User: The target is the Oscillospiraceae UPF0178 protein E7547_10240: MKIIIDADACPVVDIAVGIAKERNLECILVCDNTHFIQKDGAVTVIVDKGADSADCKIANLTEKSDVVITQDYGLAALVLGKGGKALNQNGLIYTDANIENLLFTRFIGKKERMAGNRTKGPKKRTAQNDADFIKAFNLCLDCN
The starting design is a 75-residue minibinder: SDDDDDDTIEELEEKIKILTKQFKKMMKEFLKYLKKYKGGKLSAKDLRDFYDEMEDFGNYLAKLEKQLKKKKAKQ

Predicted structure:
């Protein structure tokens, strides 16, 4: 079992690498050549923009029982198809059972989320966002 | 965008209703493609390409809903 991080714009890299180190798990950071990220306890894989997408590289690296951290629903579907687990930076665990509803909510059902969230976008992470991620990530790792 | 500017509220509501049904069908087809991918009968690229088309359609639908909201606010 290894951890693969879609590292571009991922706010939980340090948390995920820290947990991977504590559990003695292999951790791979996949990023493009414009945003190089290097962390102690993880191996960085750089993807050239022109040849392969980071998504296809992550899908090819993904094996059964691997855990992938990503915000991208398309990549999440590819990981699920490989028998891997996928979650986002806020503790959302992607499953075959929820993917249809997640797509619906993203594109059609967004209206319910508009109440009171007008003042500014969720640019600023909170301690609760990190706690939700940690809980979900540990759940994914424990269930393998 | 260009073809939606002159739509009445009623025309836009009917368009959104029809396209929402089409998008739901597209999401169900995506799940069938995902199953083929899991069975080794579809490449990662083909699944990704389908998802990207579905995402583009969904974004267009979201744009239409935003336009409808604007037109209703001007009533």
């Amino acid at each position: 079992m290894k951890i693969i991080i879609d590292a571009d714009a991922c706010p939980v890299v340090d948390i995920a690498v820290g947990i991977a180190k504590e559990r003695n798990l292999e951790c791979i950071l996949v990023c493009d050549n414009t945003h190089f990220i290097q962390k102690d306890g993880a191996v960085t894989v750089i993807v050239d923009k022109g040849a392969d997408s980071a998504d296809c590289k992550i899908a090819n690296l993904t094996e059964k029982s691997d855990v992938v951290i990503t915000q991208d629903y398309g990549l999440a579907a590819l990981v699920l198809g490989k028998g891997g687990k996928a979650l986002n930076q806020n503790g959302l665990i992607y499953t075959d059972a929820n993917i249809e509803n997640l797509l619906f909510t993203r594109f059609i059902g967004k209206k319910e989320r508009m109440a009171g969230n007008r003042t500014k976008g969720p640019k600023k992470r909170t301690a609760q966002n990190d706690a939700d991620f940690i809980k979900a990530f540990n759940l994914c790792l424990d269930c393998n | 965008s260009d073809d939606d500017d002159d739509d009445t509220i009623e025309e836009l509501e009917e368009k959104i209703k029809i396209l929402t049904k089409q998008f739901k069908k597209m999401m169900k087809e995506f799940l069938k493609y995902l199953k083929k991918y899991k069975g080794g009968k579809l490449s990662a690229k083909d699944l990704r390409d389908f998802y990207d088309e579905m995402e583009d359609f969904g974004n267009y639908l979201a744009k239409l809903e935003k336009q409808l909201k604007k037109k209703k606010a001007k009533q």
Where do they meet?

Reply: Binder helices 2 and 3 cover a largely nonpolar target surface that includes G74, A77, L78, G81, L103, F104, F107 and I108. Around it, target D55, D72, D96, R106 and K111 form salt bridges with the binder. All structures and outcomes here are computed predictions, untested by experiment.

User: The starting design is the current lead. Would the binder mutations L47I and L61A mature its affinity?

Reply: No, they erode predicted affinity, so the lead stands. Binder L47 rests against target L78, and binder L61 against target I108. Branching one side chain differently and shortening the other may loosen both contacts, but the variant has no reliable pose to confirm this.

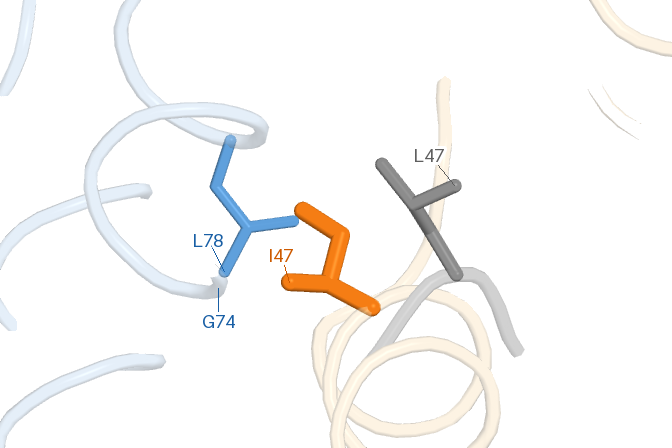
L47I overlaid on the earlier pose by target G74 and L78, with the old side chain gray, the new orange and target residues blue. The close-ups each come from a single predicted structure, whose polar contacts are dashed; the discussion ignores those that don't recur across predictions.

User: Is the variant with M27L and Y37F a poorer binder than the current lead?

Reply: No, it is predicted to bind better and becomes the lead. Binder L27 keeps methionine's contacts with target L103 and F104. Binder F37 gives up a hydrogen bond to the target's L78 backbone but still meets L78 and G81, and adds K82. The hydroxyl seems dispensable, though either mutation could supply the gain.

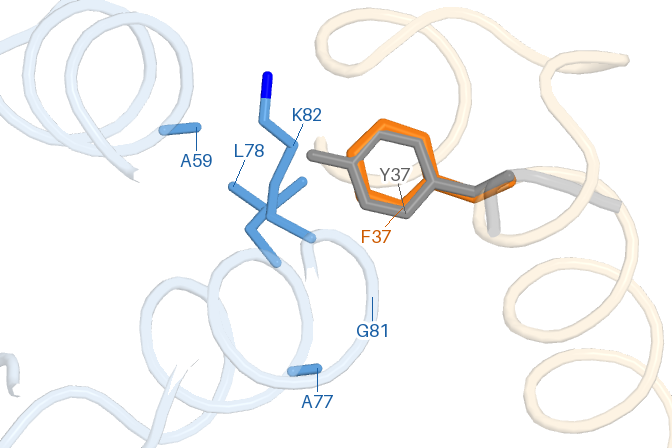
Y37F beside target L78, G81 and K82.

User: Do F23W, R48F and L61F improve on the current lead?

Reply: No, they are a large predicted step backward. In the lead, binder F23 lies against target F107 and I108, binder R48 pairs with target D55 and D72, and binder L61 has no stable contact. Added bulk or lost salt bridges could be responsible, but the variant cannot be placed with confidence.

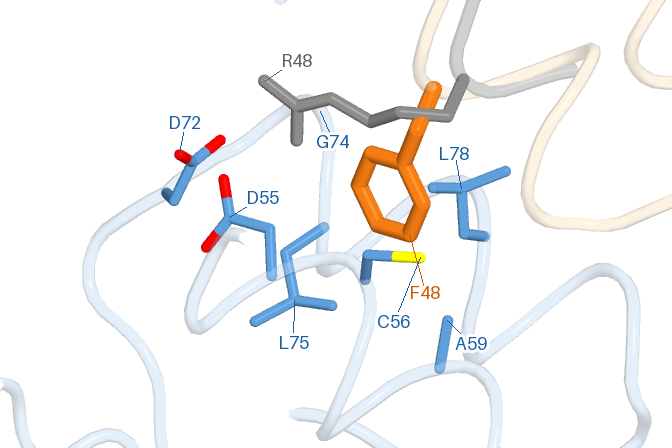
R48F near target D55, D72 and L78.

User: Do M54L and A62Y do anything to binding at all?

Reply: Not really, they are neutral in the prediction and are not kept. Binder position 54 only grazes target L103 with either side chain. Binder Y62 reaches target K111, where alanine had no steady partner, but the added contact brings no evident benefit.

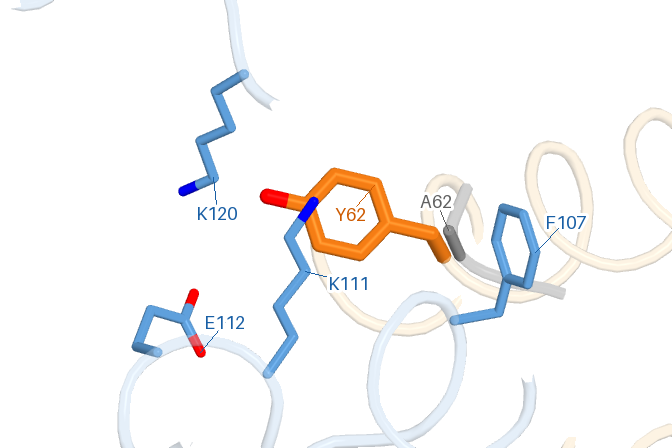
A62Y near target F107 and K111.

User: Would T20L with L31A count as affinity-maturing?

Reply: No, computed affinity falls sharply. Binder L20 settles against target I108, which threonine only brushed, while binder A31 loses leucine's contact with target E100. Losing that leucine may cost more than the new contact returns, although neither mutation is tested alone.

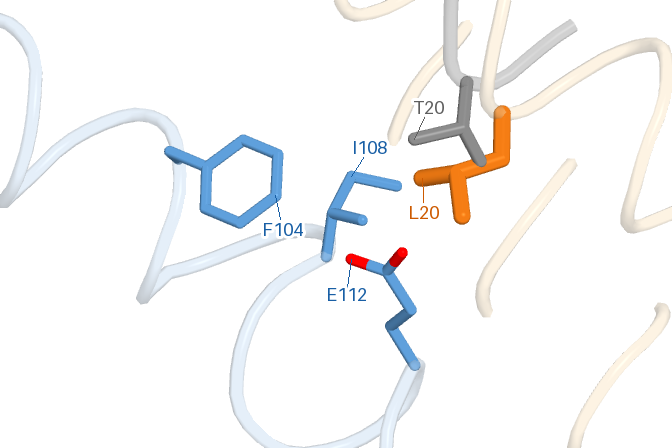
T20L near target F104, I108 and E112.

User: Is the variant with F23M and Y33N a poorer binder than the current lead?

Reply: No, it is modelled as a better binder, and both mutations carry forward. Binder M23 retains the contacts with target F107 and I108, while position 33 has no steady contact either way. Binder Y51 and M54 gain target F107, though Y51 leaves target L103 and binder K24 leaves target F104. Flexible methionine may let its neighbors settle around the target's ring.

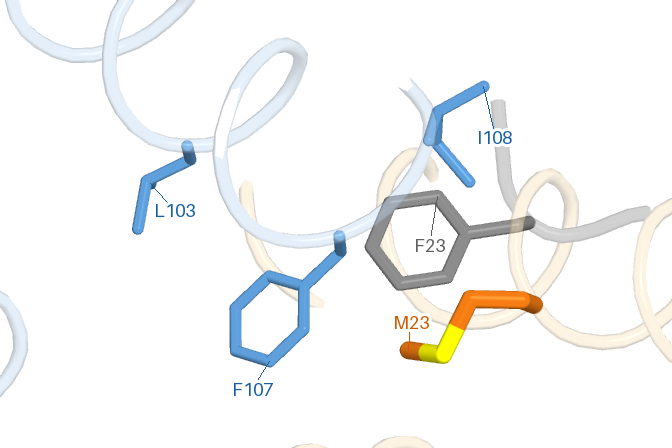
F23M beside target L103, F107 and I108.

User: Are K38V and A44L an improvement on the current lead?

Reply: No, they are predicted to be a large step backward. Binder K38 touches target G81 and forms a salt bridge with D96, whereas valine meets only target K82. Binder L44 presses on target C56, which alanine merely skimmed, and the pose shifts. The lost charge pair and the added bulk are both plausible causes.

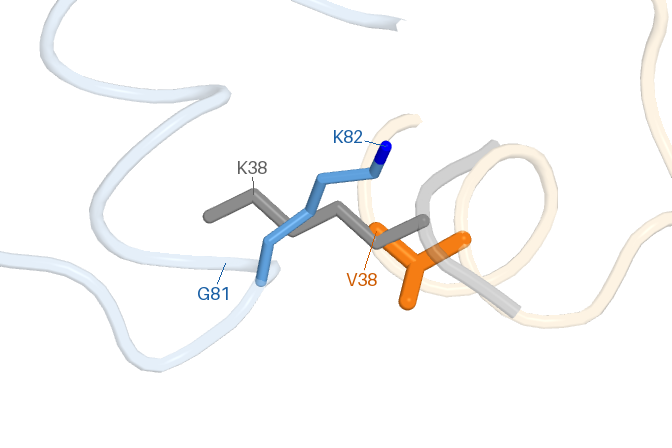
K38V near target G81 and K82, with the old binder overlaid on the new pose.

User: Do R48M, A62D and Q67I affect binding at all?

Reply: Yes, they strengthen predicted binding, making this variant the lead. Binder M48 trades arginine's salt bridges with target D55 and D72 for nonpolar contact with G74 and L75, keeping L78. Binder D62 gains salt bridges to target R106 and K111, binder I67 stays unengaged, and the pose shifts. Both the packing and the charge pairing may help, but their shares cannot be separated.

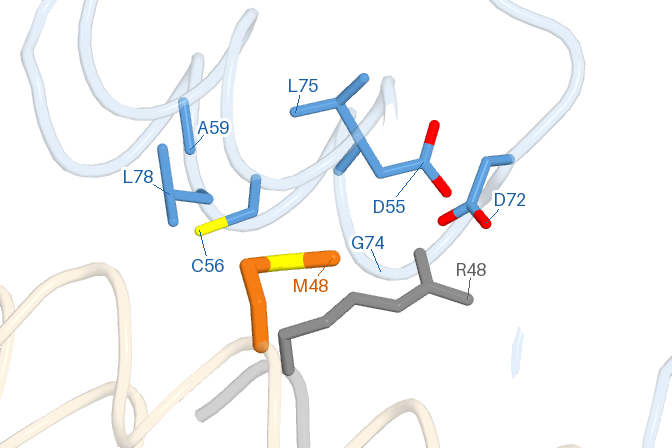
R48M among target D55, D72, G74, L75 and L78.

User: Would K24A, F37Y and G58L mature affinity?

Reply: No, predicted affinity stays flat, and the lead is unchanged. Binder A24 loses most of lysine's contact with target I108, binder Y37 regains the hydrogen bond to the target's L78 backbone, and binder L58 meets target R106 and F107. Gains and losses may cancel, or each may matter little.

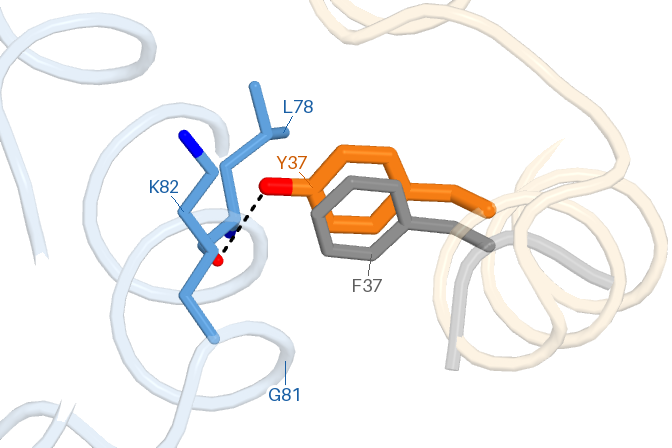
F37Y beside target L78, G81 and K82.

User: Is the variant with A44R and E65Q a poorer binder than the current lead?

Reply: Yes, it is predicted to be far poorer. Binder R44 turns faint contacts with target A59, N60 and L78 into closer packing and hydrogen-bonds to N60. Binder Q65 keeps target K111 but loses M114, and binder M48 leaves target L75. Removing a negative charge near target K111 may hurt, but the contacts do not clearly explain so large a drop.

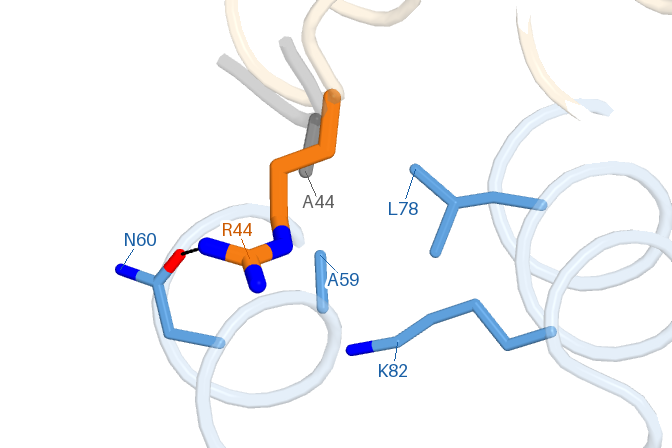
A44R beside target A59, N60 and L78.

User: Do M23Y and K38G improve on the current lead?

Reply: No, the prediction is a large step backward. Binder Y23 keeps target F107 and I108, adding F104 and a hydrogen bond to the L103 backbone. Binder G38 loses the salt bridge to target D96, and the pose moves. That loss, glycine's tendency to destabilize helices and tyrosine's bulk could each contribute.

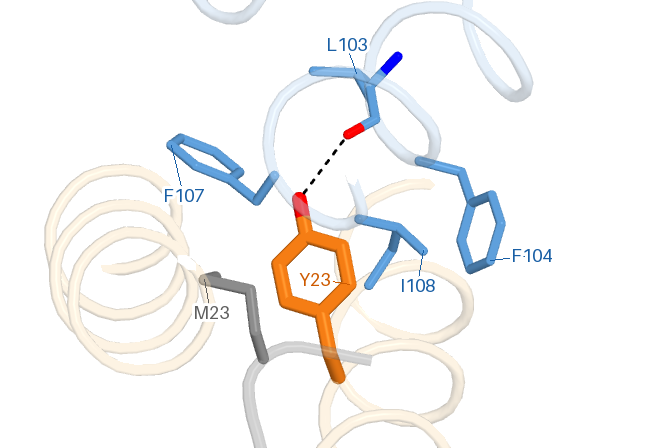
M23Y among target L103, F104, F107 and I108.

User: Do K38H and K72F do anything to binding?

Reply: Yes, they weaken modelled binding. Binder H38 still touches target G81 but no longer pairs with D96, while binder F72 only grazes target M114. Histidine is shorter than lysine and mostly uncharged, so the missing salt bridge is the likelier cause.

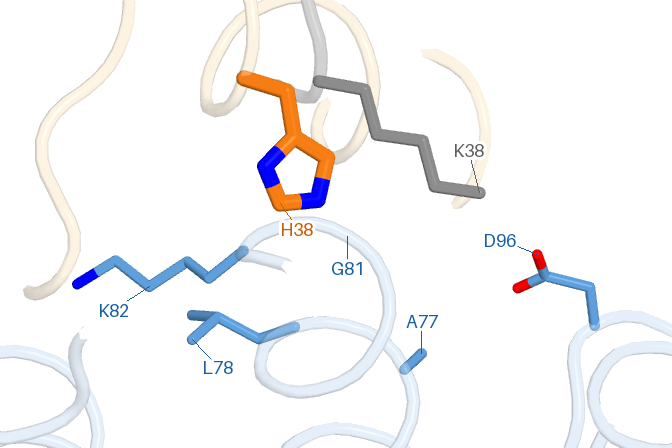
K38H near target G81, K82 and D96.

User: Would F30I with L47F be an affinity-maturing change?

Reply: No, it severely erodes predicted affinity. Binder F30 spans target A77 and L103, whereas isoleucine holds neither. Binder F47 keeps target L78 and adds G74, but binder M48 loses target L75. The shorter residue at binder position 30 may leave a gap that the new ring cannot offset.

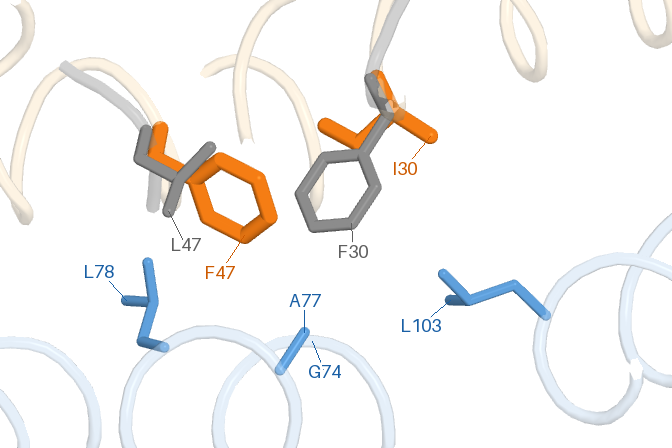
L47F and F30I with target G74, A77, L78 and L103.

User: Is the variant with M23F, L27M and F37Y a poorer binder than the current lead?

Reply: Yes, far poorer by prediction. These restored starting residues keep most local contacts, and binder Y37 again hydrogen-bonds to the target's L78 backbone. However, binder F30, M48 and M54 lose target A77, L75 and F107, respectively. The lead's residues may therefore matter collectively through how they seat their neighbors.

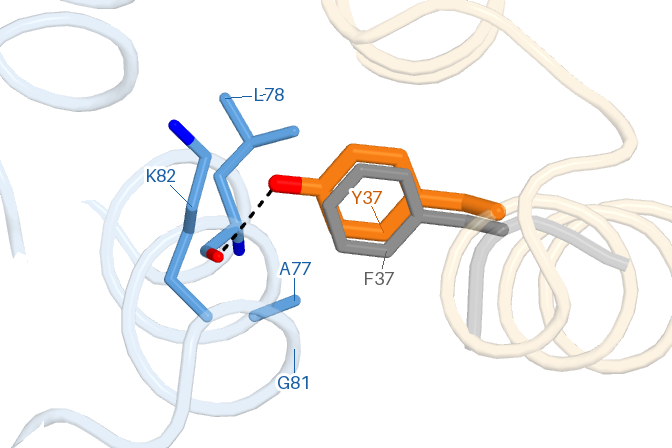
F37Y near target A77, L78, G81 and K82.

User: Are F37I and K38N an improvement on the current lead?

Reply: No, they are a large computed step backward. Binder I37 loses the ring's hold on target L78, G81 and K82, and binder N38 loses the pairing with target D96. The pose shifts, with binder M48 leaving target G74 and L75. The two original side chains probably help anchor this end of binder helix 2.

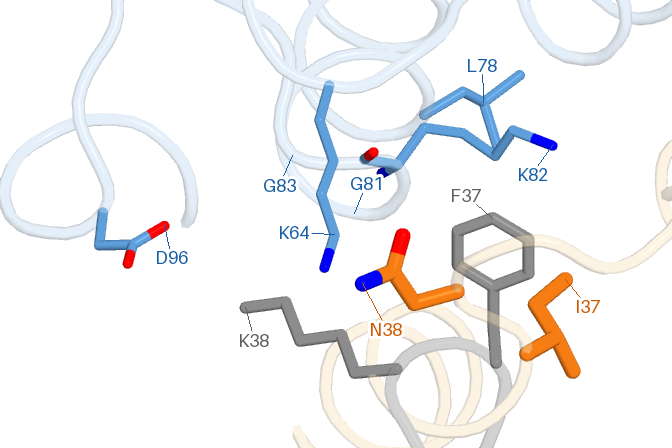
F37I and K38N near target L78, G81, K82 and D96.

User: Do L27V, F30M and E55Q change binding at all?

Reply: Yes, they are expected to weaken it. Binder V27 keeps target F104 but trades L103 for F107 and I108. Binder M30 loses target A77 and scarcely reaches L103, while binder Q55 keeps target F107 without the salt bridge to R106. Thinner coverage of target L103 and the lost charge pair may both count.

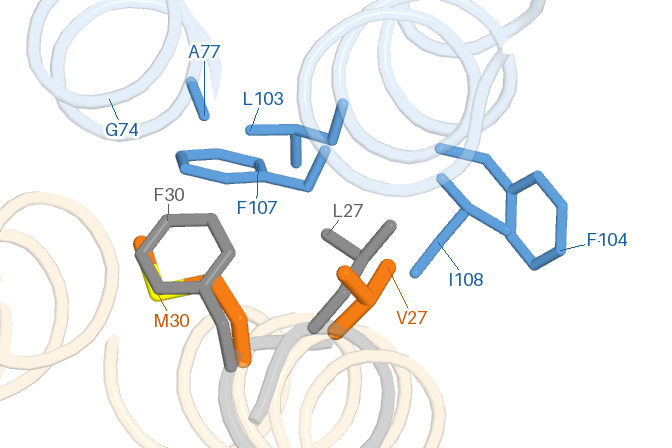
L27V and F30M with target A77, L103, F104, F107 and I108.

User: Would F30L and A44R mature affinity?

Reply: No, predicted affinity drops steeply. Binder L30 retains target L103 but not A77. Binder R44 meets target A59 and hydrogen-bonds to N60, while binder M48 loses target G74 and L75. Leucine may be too short, and arginine may unseat nearby packing.

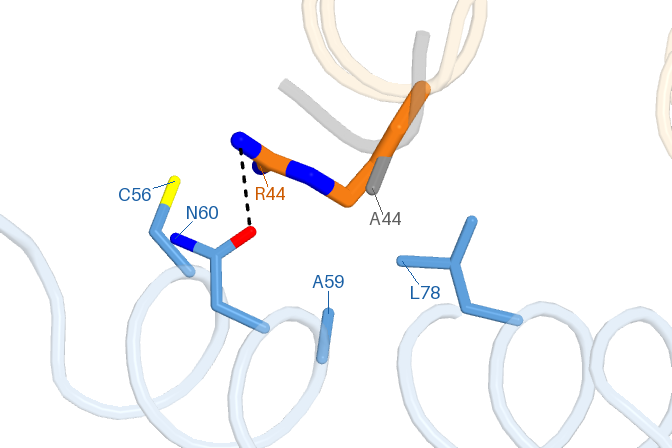
A44R near target C56, A59, N60 and L78.

User: Which design is best overall?

Reply: The lead carrying F23M, M27L, Y33N, Y37F, R48M, A62D and Q67I is predicted to bind far better than the start, with a confidently modelled interface. Its sequence is: SDDDDDDTIEELEEKIKILTKQMKKMLKEFLKNLKKFKGGKLSAKDLMDFYDEMEDFGNYLDKLEKILKKKKAKQ

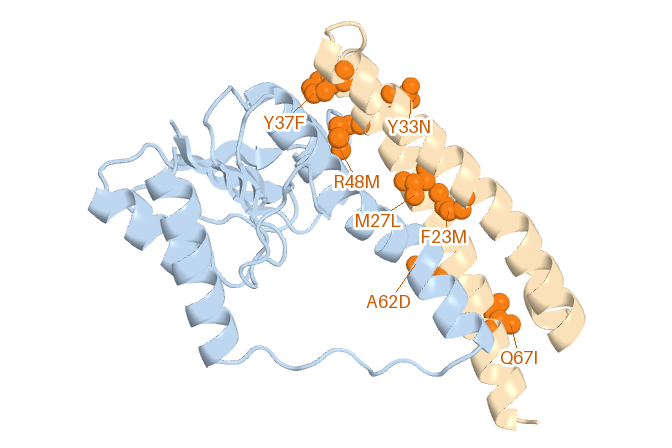
The final complex, with the target pale blue, the binder pale orange and side chains that differ from the start as orange spheres.

User: What does this target want from a binder?

Reply: The predictions favor a fitted nonpolar core, though mutations come in groups, so individual preferences are inferred. Flexible or aliphatic binder M23 and L27 cover target L103, F104, F107 and I108. Aromatic binder F30 spans target A77 and L103, and a ring at binder position 37 covers target L78 and G81. Binder L47, M48 and Y51 pack around target G74, L75 and L78, and binder L31 meets target E100.

At the rim, they favor complementary charges: binder K38 for target D96, and binder E55 and D62 for the target's R106 and K111 patch. They disfavor variants that replace binder F30 or K38, shrink L31, swap the ring at 37 for isoleucine or put a large residue at 44, even when new contacts appear elsewhere.